# Reshaping an antibody interface on a ribbon-helix-helix antitoxin

The target is a ribbon-helix-helix domain protein from Lentilactobacillus, the antitoxin component of a toxin-antitoxin system.

Target sequence: MLLQETKDYIKDVLLPDRMNGYNSANDIAVEVLDDIEFFGEGDELSRPTRLARNIAANRKEFTDYVVKAFQDVEADNGSD

Starting binder, an antibody Fv with a heavy chain (HC) and a light chain (LC): VH: QVQLQQPGAELVKPGASVKLSCKASGYPFEYYYMHWVKQRPGHGLEWIGEIRAKRNRKNYNEKIQKKATLTADKSSSTAFMQLSSLTSEDSAVYYCAREGILSGMDVWGAGTTVTVSS VL: DILLTQSPAILSVSPGERVSFSCRASQSVGSVLHWYQQRTNGSPRLLIKYVSESVSGIPSRFSGSGSGTDFTLSINSVESEDIANYYCQQKYYGKATFGSGTKLEIK

Predicted complex (target, then binder):
């Protein structure tokens, strides 16, 4: 199960960082999943390491959450 | 050791094109974004764009009207930026900088100084 | 376009003093805000990422805070090696921009 910290990361950091009018929700999710085993080797107490472990254990739920959060942002922006 | 190697200088004529290189080593090149940043003498930093070799993802500063074209070669772990139709306004230092997930632009090249003069 | 305005343009302080750098965004940038140091003739160097997160190899005297549109980089005890220009940078929904910069001088 995704931790709340991971859900917050997706909404507050990942989507703001990677939604650019060109990336699909799947593009963003795949980028993270491609890199999950590489970005945890920095500071062992770092947020990337904790998030990487939670995402790696919950790949399907992570992808579904990214898609849903992306759609919610698009729906809000489109109403304006 | 993660390194980004850039040539030190390029002297070019107005109207010409130049292709700047940024050779990466010490990390899995295709999984990271490579950013390009311009700095004119006495000025701040201006973001040009980014490229991720894996899946060929690109994003450009829209104010730079296709002045720059970004490419990457996975086999040589090298990112390229071509600048076209050079003018004196293009005289600057051009940095490459890598970015991974949650890393920010954590490794920078030393920069290439481009001088456009007749 | 999101403008990042850094103030003041020049900070002049004595060794050992605490200093704070201000970065203000023209609209909210969420948590995607980073700080860089650039010494004379050097490349930019990442100091703080995502507002307040530490970066490996950066002295602990550097810290960041803020949210929304107002962000601060702090050095709790300035050293002579900290003479440099300091830039904030955002990438909120697509386009990265750098702040105008603040130059730190040591008396």

Nothing here was measured in a lab: the structures are computed, and each effect is called from how a structure prediction model rates the interface. Residues are numbered sequentially along each chain as shown.

## HC P28E + Y31R

With HC P28E + Y31R, binding to the target is predicted to stay level. Both positions are in CDR-H1. In the starting design, HC Pro28 rests against target Phe38, and HC Tyr31 lies against target Asp34 and Phe38. Glu28 all but loses Phe38. Arg31 keeps it, forms a salt bridge with target Asp35 and hydrogen-bonds to the backbone of Asp34. Nearby, HC Arg52 trades a salt bridge with Asp34 for one with target Glu31. An arginine suits this acidic stretch, but the losses may offset what it adds. The starting design remains the best so far.

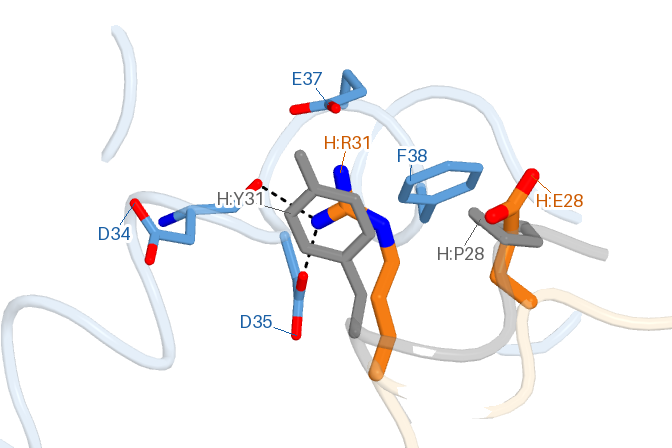
HC P28E + Y31R beside target residues Asp34, Asp35, Glu37 and Phe38, with the old side chains in gray, the new ones in orange and the target's in blue. Throughout, dashed lines are the polar contacts of just the one model drawn; the text follows the consensus of the predictions, so the two can differ.

## HC Y33R + LC S31N

The HC Y33R + LC S31N mutant has been scored against the best design so far, and its predicted binding is judged equivalent. HC Tyr33, in CDR-H1, touches target Arg18 and Glu31 and hydrogen-bonds to Glu31. Arg33 gives that up for a salt bridge with target Asp17, while sitting close to the like charge of Arg18. In CDR-L1, LC Ser31 has only a faint contact with the target, and Asn31 has none that lasts. For Arg33, attraction to Asp17 and repulsion from Arg18 may roughly cancel. The starting design still leads.

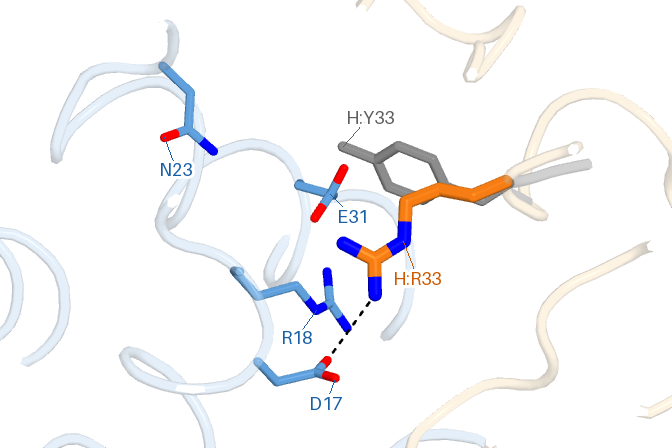
HC Y33R, drawn with target residues Asp17, Arg18, Asn23 and Glu31.

## LC Y93L

Following LC Y93L, the target is predicted to be bound about as well as by the best design so far. LC Tyr93, in CDR-L3, lies against target Leu15, Pro16, Met19 and Val73, and its backbone pairs with that of Pro16. Leu93 keeps the backbone pairing and the contacts with Met19 and Val73, but its side chain no longer covers Leu15 or Pro16. Leucine is smaller than tyrosine yet still greasy, which may be why so little changes. The starting design stays in place.

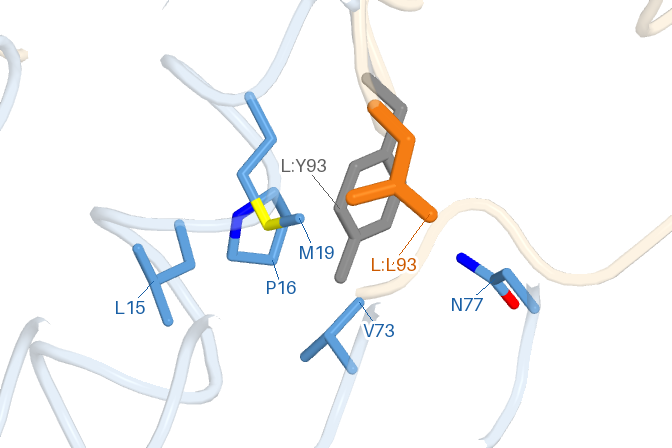
LC Y93L, drawn with target residues Leu15, Pro16, Met19, Val73 and Asn77.

## HC Y33D + LC Y92L

The HC Y33D + LC Y92L mutant is predicted to gain affinity for the target. HC Tyr33 again gives up its contacts with target Arg18 and Glu31, and Asp33 makes no lasting contact in return. In CDR-L3, LC Leu92 still rests against target Pro16, as Tyr92 did.

The binder also settles into a shifted pose. HC Tyr32 now reaches target Phe39, and HC Arg52 swaps Asp34 for Glu31 as a salt-bridge partner. HC Arg57 leaves target Asp27 and comes near Arg18, a like charge. These contacts don't clearly explain the gain, and the two substitutions were never separated, so neither can claim it. Both are carried forward in the new best design.

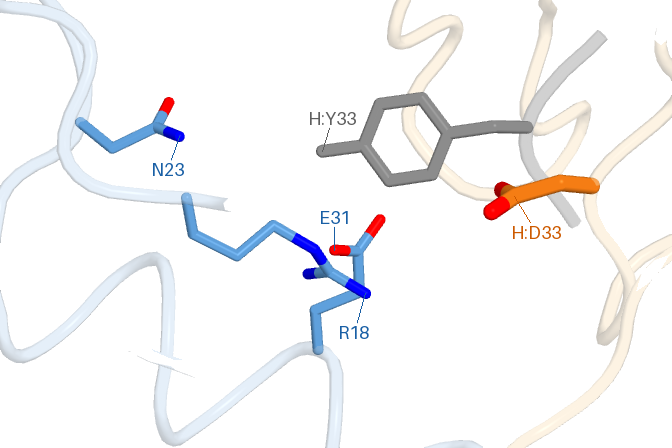
HC Y33D, drawn with target residues Arg18, Asn23 and Glu31.

## HC Y31W + L102F

HC Y31W + L102F against the best design so far: weaker, by prediction. In the shifted pose, HC Tyr31 lies against target Asp34 and Asp35, and Trp31 adds Phe38 and Phe39. In CDR-H3, HC Leu102 touches target Tyr9, Arg47, Pro48 and Leu51, whereas Phe102 keeps only Tyr9. The pose moves again. The bulkier ring at 102 may fit its pocket poorly, though this pair alone can't say which substitution does the harm. The Asp33/Leu92 design stays the best.

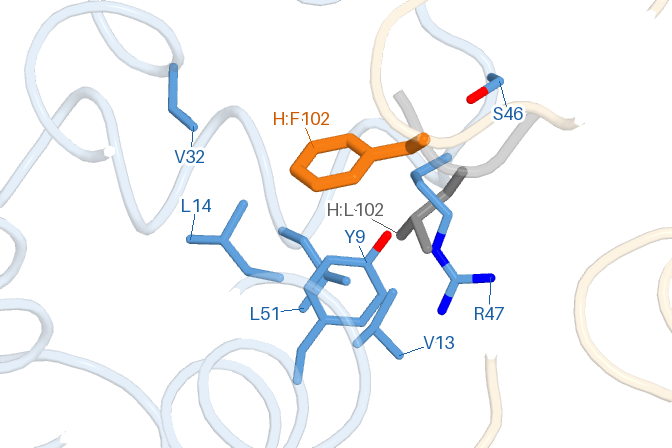
HC L102F, drawn with target residues Tyr9, Val13, Leu14, Val32, Ser46, Arg47 and Leu51.

## LC K91I

LC K91I and its predicted consequence for complex formation with the target: a loss. LC Lys91, in CDR-L3, both touches target Asp17 and forms a salt bridge with it. Ile91 still touches Asp17 but carries no charge, so the salt bridge is gone. The neighboring LC Gly94 also loses a hydrogen bond from its backbone to Asp17. An uncharged side chain facing an acidic residue is a likely reason for the drop. The best design so far is unchanged.

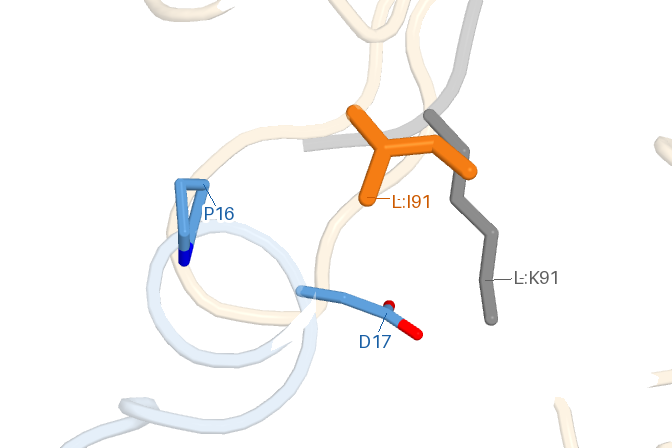
LC K91I, drawn with target residues Pro16 and Asp17.

## LC G94H

With LC G94H, binding to the target is predicted to drop. LC Gly94, also in CDR-L3, has no side chain and meets target Asp17 through its backbone in two ways: by pairing with Asp17's own backbone and through a further hydrogen bond. His94 keeps the pairing but loses the other bond. Its ring gains contact with target Asn20, and elsewhere HC Lys54 gains a salt bridge with target Asp34. Those additions evidently don't make up the difference; the added bulk may disturb a close backbone contact. Gly94 is kept.

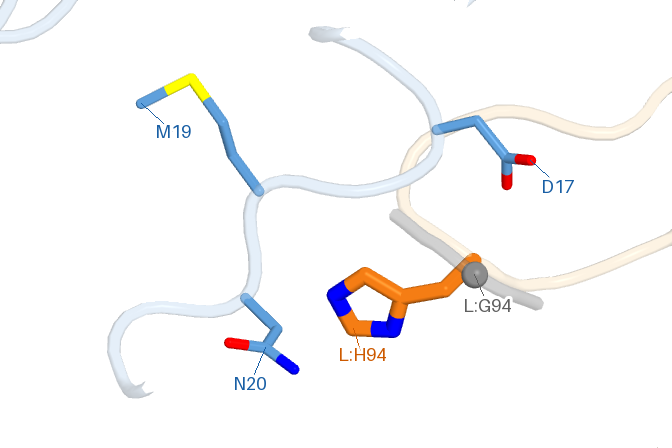
LC G94H, drawn with target residues Asp17, Met19 and Asn20.

## HC I101L

The HC I101L mutant has been scored against the best design so far, and its predicted binding is judged far better. HC Ile101, in CDR-H3, lies against target Tyr9, Phe39 and Leu51. Leu101 keeps all three and adds Pro48. HC Tyr31 also picks up target Phe39, while HC Arg52 stops touching Glu31. Leucine and isoleucine are equally greasy but differently shaped, so a better fit in this nonpolar pocket is a fair inference. Still, the listed contacts change less than the size of the gain would suggest. Leu101 joins Asp33 and Leu92 in the new best design.

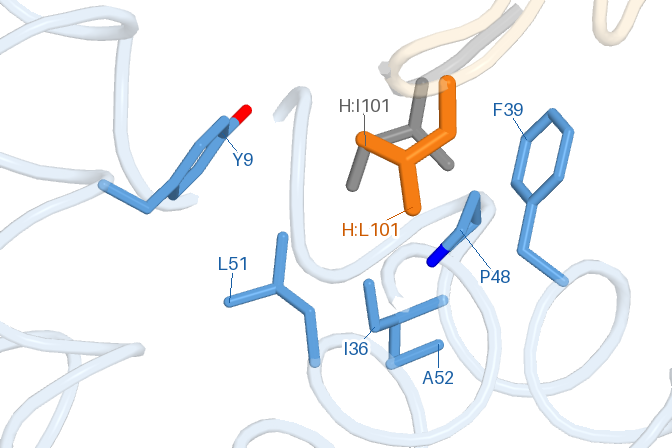
HC I101L, drawn with target residues Tyr9, Ile36, Phe39, Pro48, Leu51 and Ala52.

## HC Y31W + L102F, now beside Leu101

Following HC Y31W + L102F, the target is predicted to be bound far worse than by the best design so far. Trp31 keeps the contacts Tyr31 now has with target Asp35, Phe38 and Phe39, and adds Asp34. Phe102 keeps Tyr9 and Pro48 but loses Arg47 and Leu51. The pose shifts, and HC Lys54, in CDR-H2, loses both its hydrogen bond to the backbone of target Asp34 and its salt bridge with Asp35. Larger aromatic rings may not fit here without displacing useful neighbors. The Leu101 design stays the best.

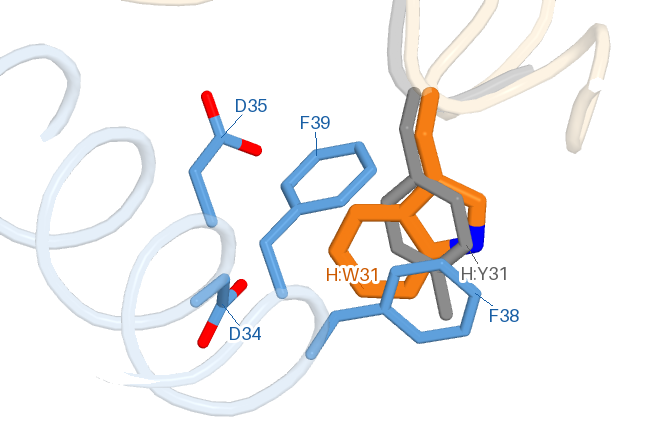
HC Y31W, with the old binder laid onto the new pose, beside target residues Asp34, Asp35, Phe38 and Phe39.

## HC E99K

The HC E99K mutant is predicted to lose a great deal of affinity for the target. HC Glu99, in CDR-H3, has no lasting contact with the target in the best design so far. Lys99 forms a salt bridge with target Asp17, which looks attractive on its own. Yet the pose shifts, and HC Lys54 again loses its bonds to Asp34 and Asp35. One new salt bridge may not repay that disruption. Glu99 stays.

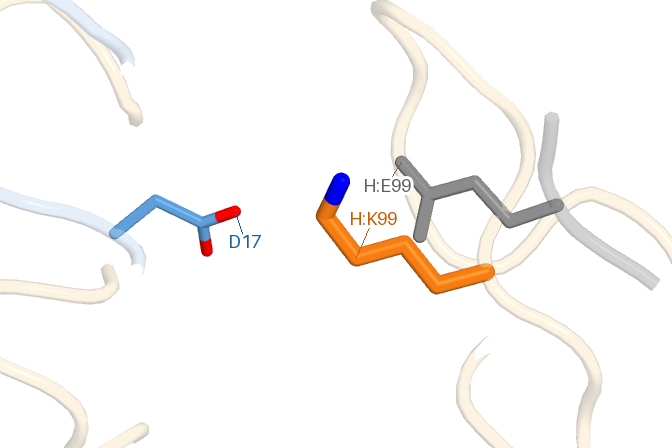
HC E99K, drawn with target residue Asp17.

## HC L102F

HC L102F against the best design so far: far weaker, by prediction. Here the substitution stands alone. Phe102 loses target Arg47 but gains Ile36, Phe39 and Ala52, so it touches more residues than Leu102 did. Around it, HC Leu101 gives up target Tyr9 for Val32, HC Tyr31 loses Phe38, and HC Lys54 loses its bond to the backbone of Asp34. The larger ring may crowd Leu101 in their shared pocket. Leu102 is kept.

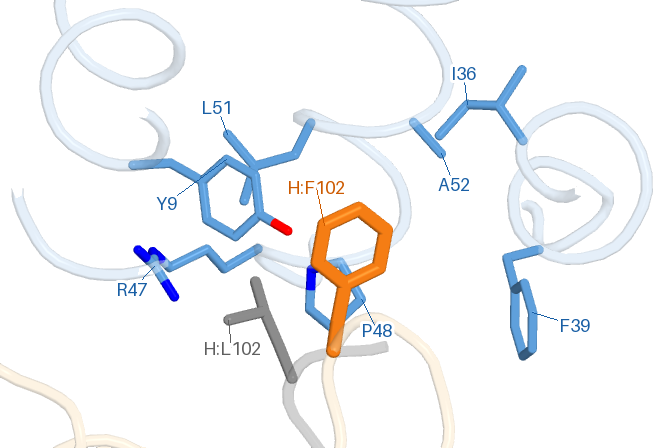
HC L102F, drawn with target residues Tyr9, Ile36, Phe39, Arg47, Pro48, Leu51 and Ala52.

## HC R55Y

HC R55Y and its predicted consequence for complex formation with the target: a large loss. HC Arg55, in CDR-H2, touches target Glu31 and forms a salt bridge with Asp34. Tyr55 still touches Glu31 but has only a hydrogen bond to Asp34. HC Lys54 also loses its bonds to Asp34 and Asp35. Removing a positive charge from this acidic patch is the likely reason. Arg55 stays in the best design.

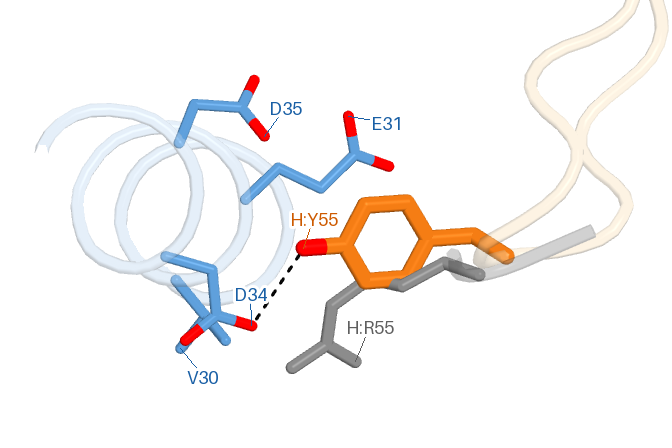
HC R55Y, drawn with target residues Val30, Glu31, Asp34 and Asp35.

## HC R55Y + LC S31K

With HC R55Y + LC S31K, binding to the target is predicted to drop far below that of the best design so far. Tyr55 again replaces the salt bridge to target Asp34 with a hydrogen bond. LC Lys31 only grazes target Asp12, much as Ser31 grazed Val13. LC Gly94 loses its extra backbone hydrogen bond to Asp17. The lost charge at HC 55 again fits the result, and a lysine at the edge doesn't restore it. The best design is unchanged.

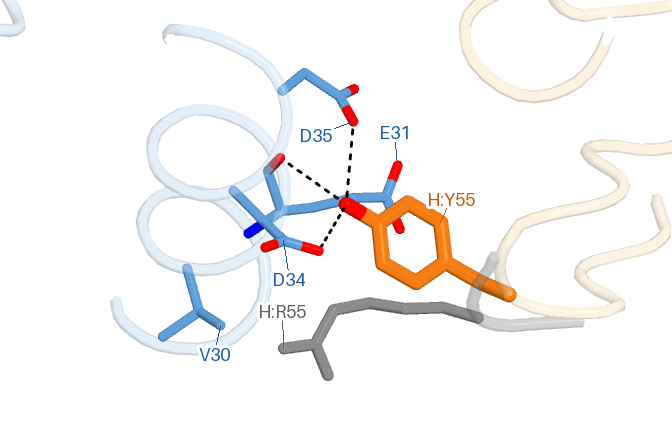
HC R55Y from the pair with LC S31K, drawn with target residues Val30, Glu31, Asp34 and Asp35.

## HC Y31W

The HC Y31W mutant has been scored against the best design so far, and its predicted binding is judged far worse. Trp31, now on its own, keeps target Asp35, Phe38 and Phe39 and adds Asp34. But the pose shifts, HC Lys54 loses its bonds to Asp34 and Asp35, and HC Arg55 no longer touches Glu31. Tryptophan's extra size may push the neighboring basic residues out of place. Tyr31 is kept.

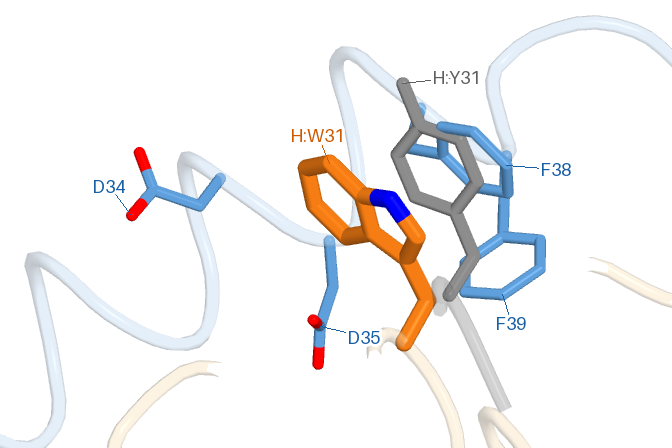
HC Y31W, drawn with target residues Asp34, Asp35, Phe38 and Phe39.

## HC L102F + LC L92F

Following HC L102F + LC L92F, the target is predicted to be bound far worse than by the best design so far. Phe102 keeps target Tyr9, Pro48 and Leu51 but loses Arg47. LC Phe92 has little left of Leu92's contact with Pro16. The pose shifts, and HC Lys54 loses its bonds to Asp34 and Asp35. Phe102 is predicted to be harmful by itself, so how much Phe92 adds is unknown. Both leucines remain.

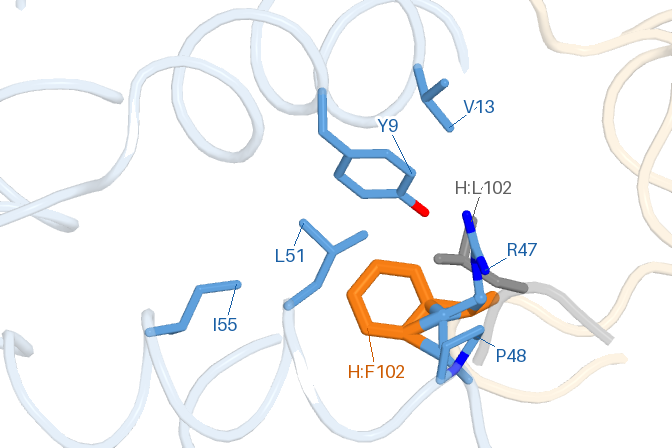
HC L102F, drawn with target residues Tyr9, Val13, Arg47, Pro48, Leu51 and Ile55.

## LC G30Y + K91G

The LC G30Y + K91G mutant is predicted to lose a great deal of affinity for the target. LC Gly30, in CDR-L1, makes no lasting contact, while LC Lys91 holds its salt bridge with target Asp17. Gly91 has no side chain to form one. The model doesn't place this complex reliably, so the new contacts can't be read. Losing the lysine's charge fits the result, but Tyr30's share is unknown. The best design stands.

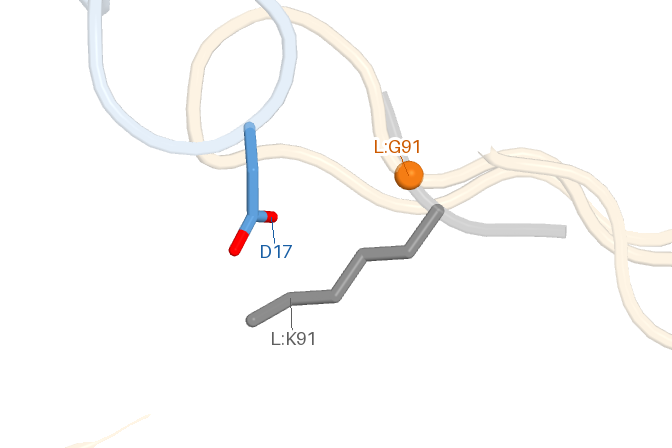
LC K91G, drawn with target residue Asp17.

## The best design

The overall best, by prediction, is the mutant carrying HC Y33D, HC I101L and LC Y92L. It is predicted to bind far better than the starting design, with moderate confidence in its interface.

Final sequence: VH: QVQLQQPGAELVKPGASVKLSCKASGYPFEYYDMHWVKQRPGHGLEWIGEIRAKRNRKNYNEKIQKKATLTADKSSSTAFMQLSSLTSEDSAVYYCAREGLLSGMDVWGAGTTVTVSS VL: DILLTQSPAILSVSPGERVSFSCRASQSVGSVLHWYQQRTNGSPRLLIKYVSESVSGIPSRFSGSGSGTDFTLSINSVESEDIANYYCQQKLYGKATFGSGTKLEIK

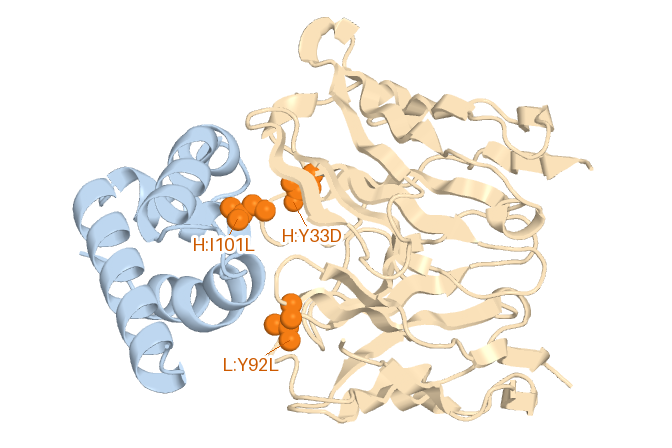
The whole final complex, with the target in pale blue, the binder in pale orange and the side chains that differ from the start as orange spheres.

## What this target wants from a binder

The predictions favor a greasy CDR-H3 tip. HC 101 and 102 meet target Tyr9, Pro48 and Leu51, and leucine is the preferred side chain at both. Phenylalanine at 102 is predicted to hurt every time, alone or paired.

They also favor positive charge in CDR-H2, facing target Glu31, Asp34 and Asp35. HC Arg55 is best kept, since tyrosine loses its salt bridge. HC Lys54 often loses its bonds in the weaker mutants, but it was never changed itself.

At HC 31, tyrosine is favored over tryptophan. Arginine there was tried only alongside P28E in the starting design, where the pair came out level, so it remains open.

On the light chain, Lys91 suits target Asp17, and Gly94 is favored over histidine. Position 93 looks more tolerant, at least in the starting design. HC Asp33 and LC Leu92 are favored as a pair, with their separate shares unknown.

Finally, a new contact isn't enough. HC E99K gains a salt bridge and HC Y31W gains a neighbor, yet both are predicted to bind far worse. The predictions favor edits that leave the surrounding contacts in place.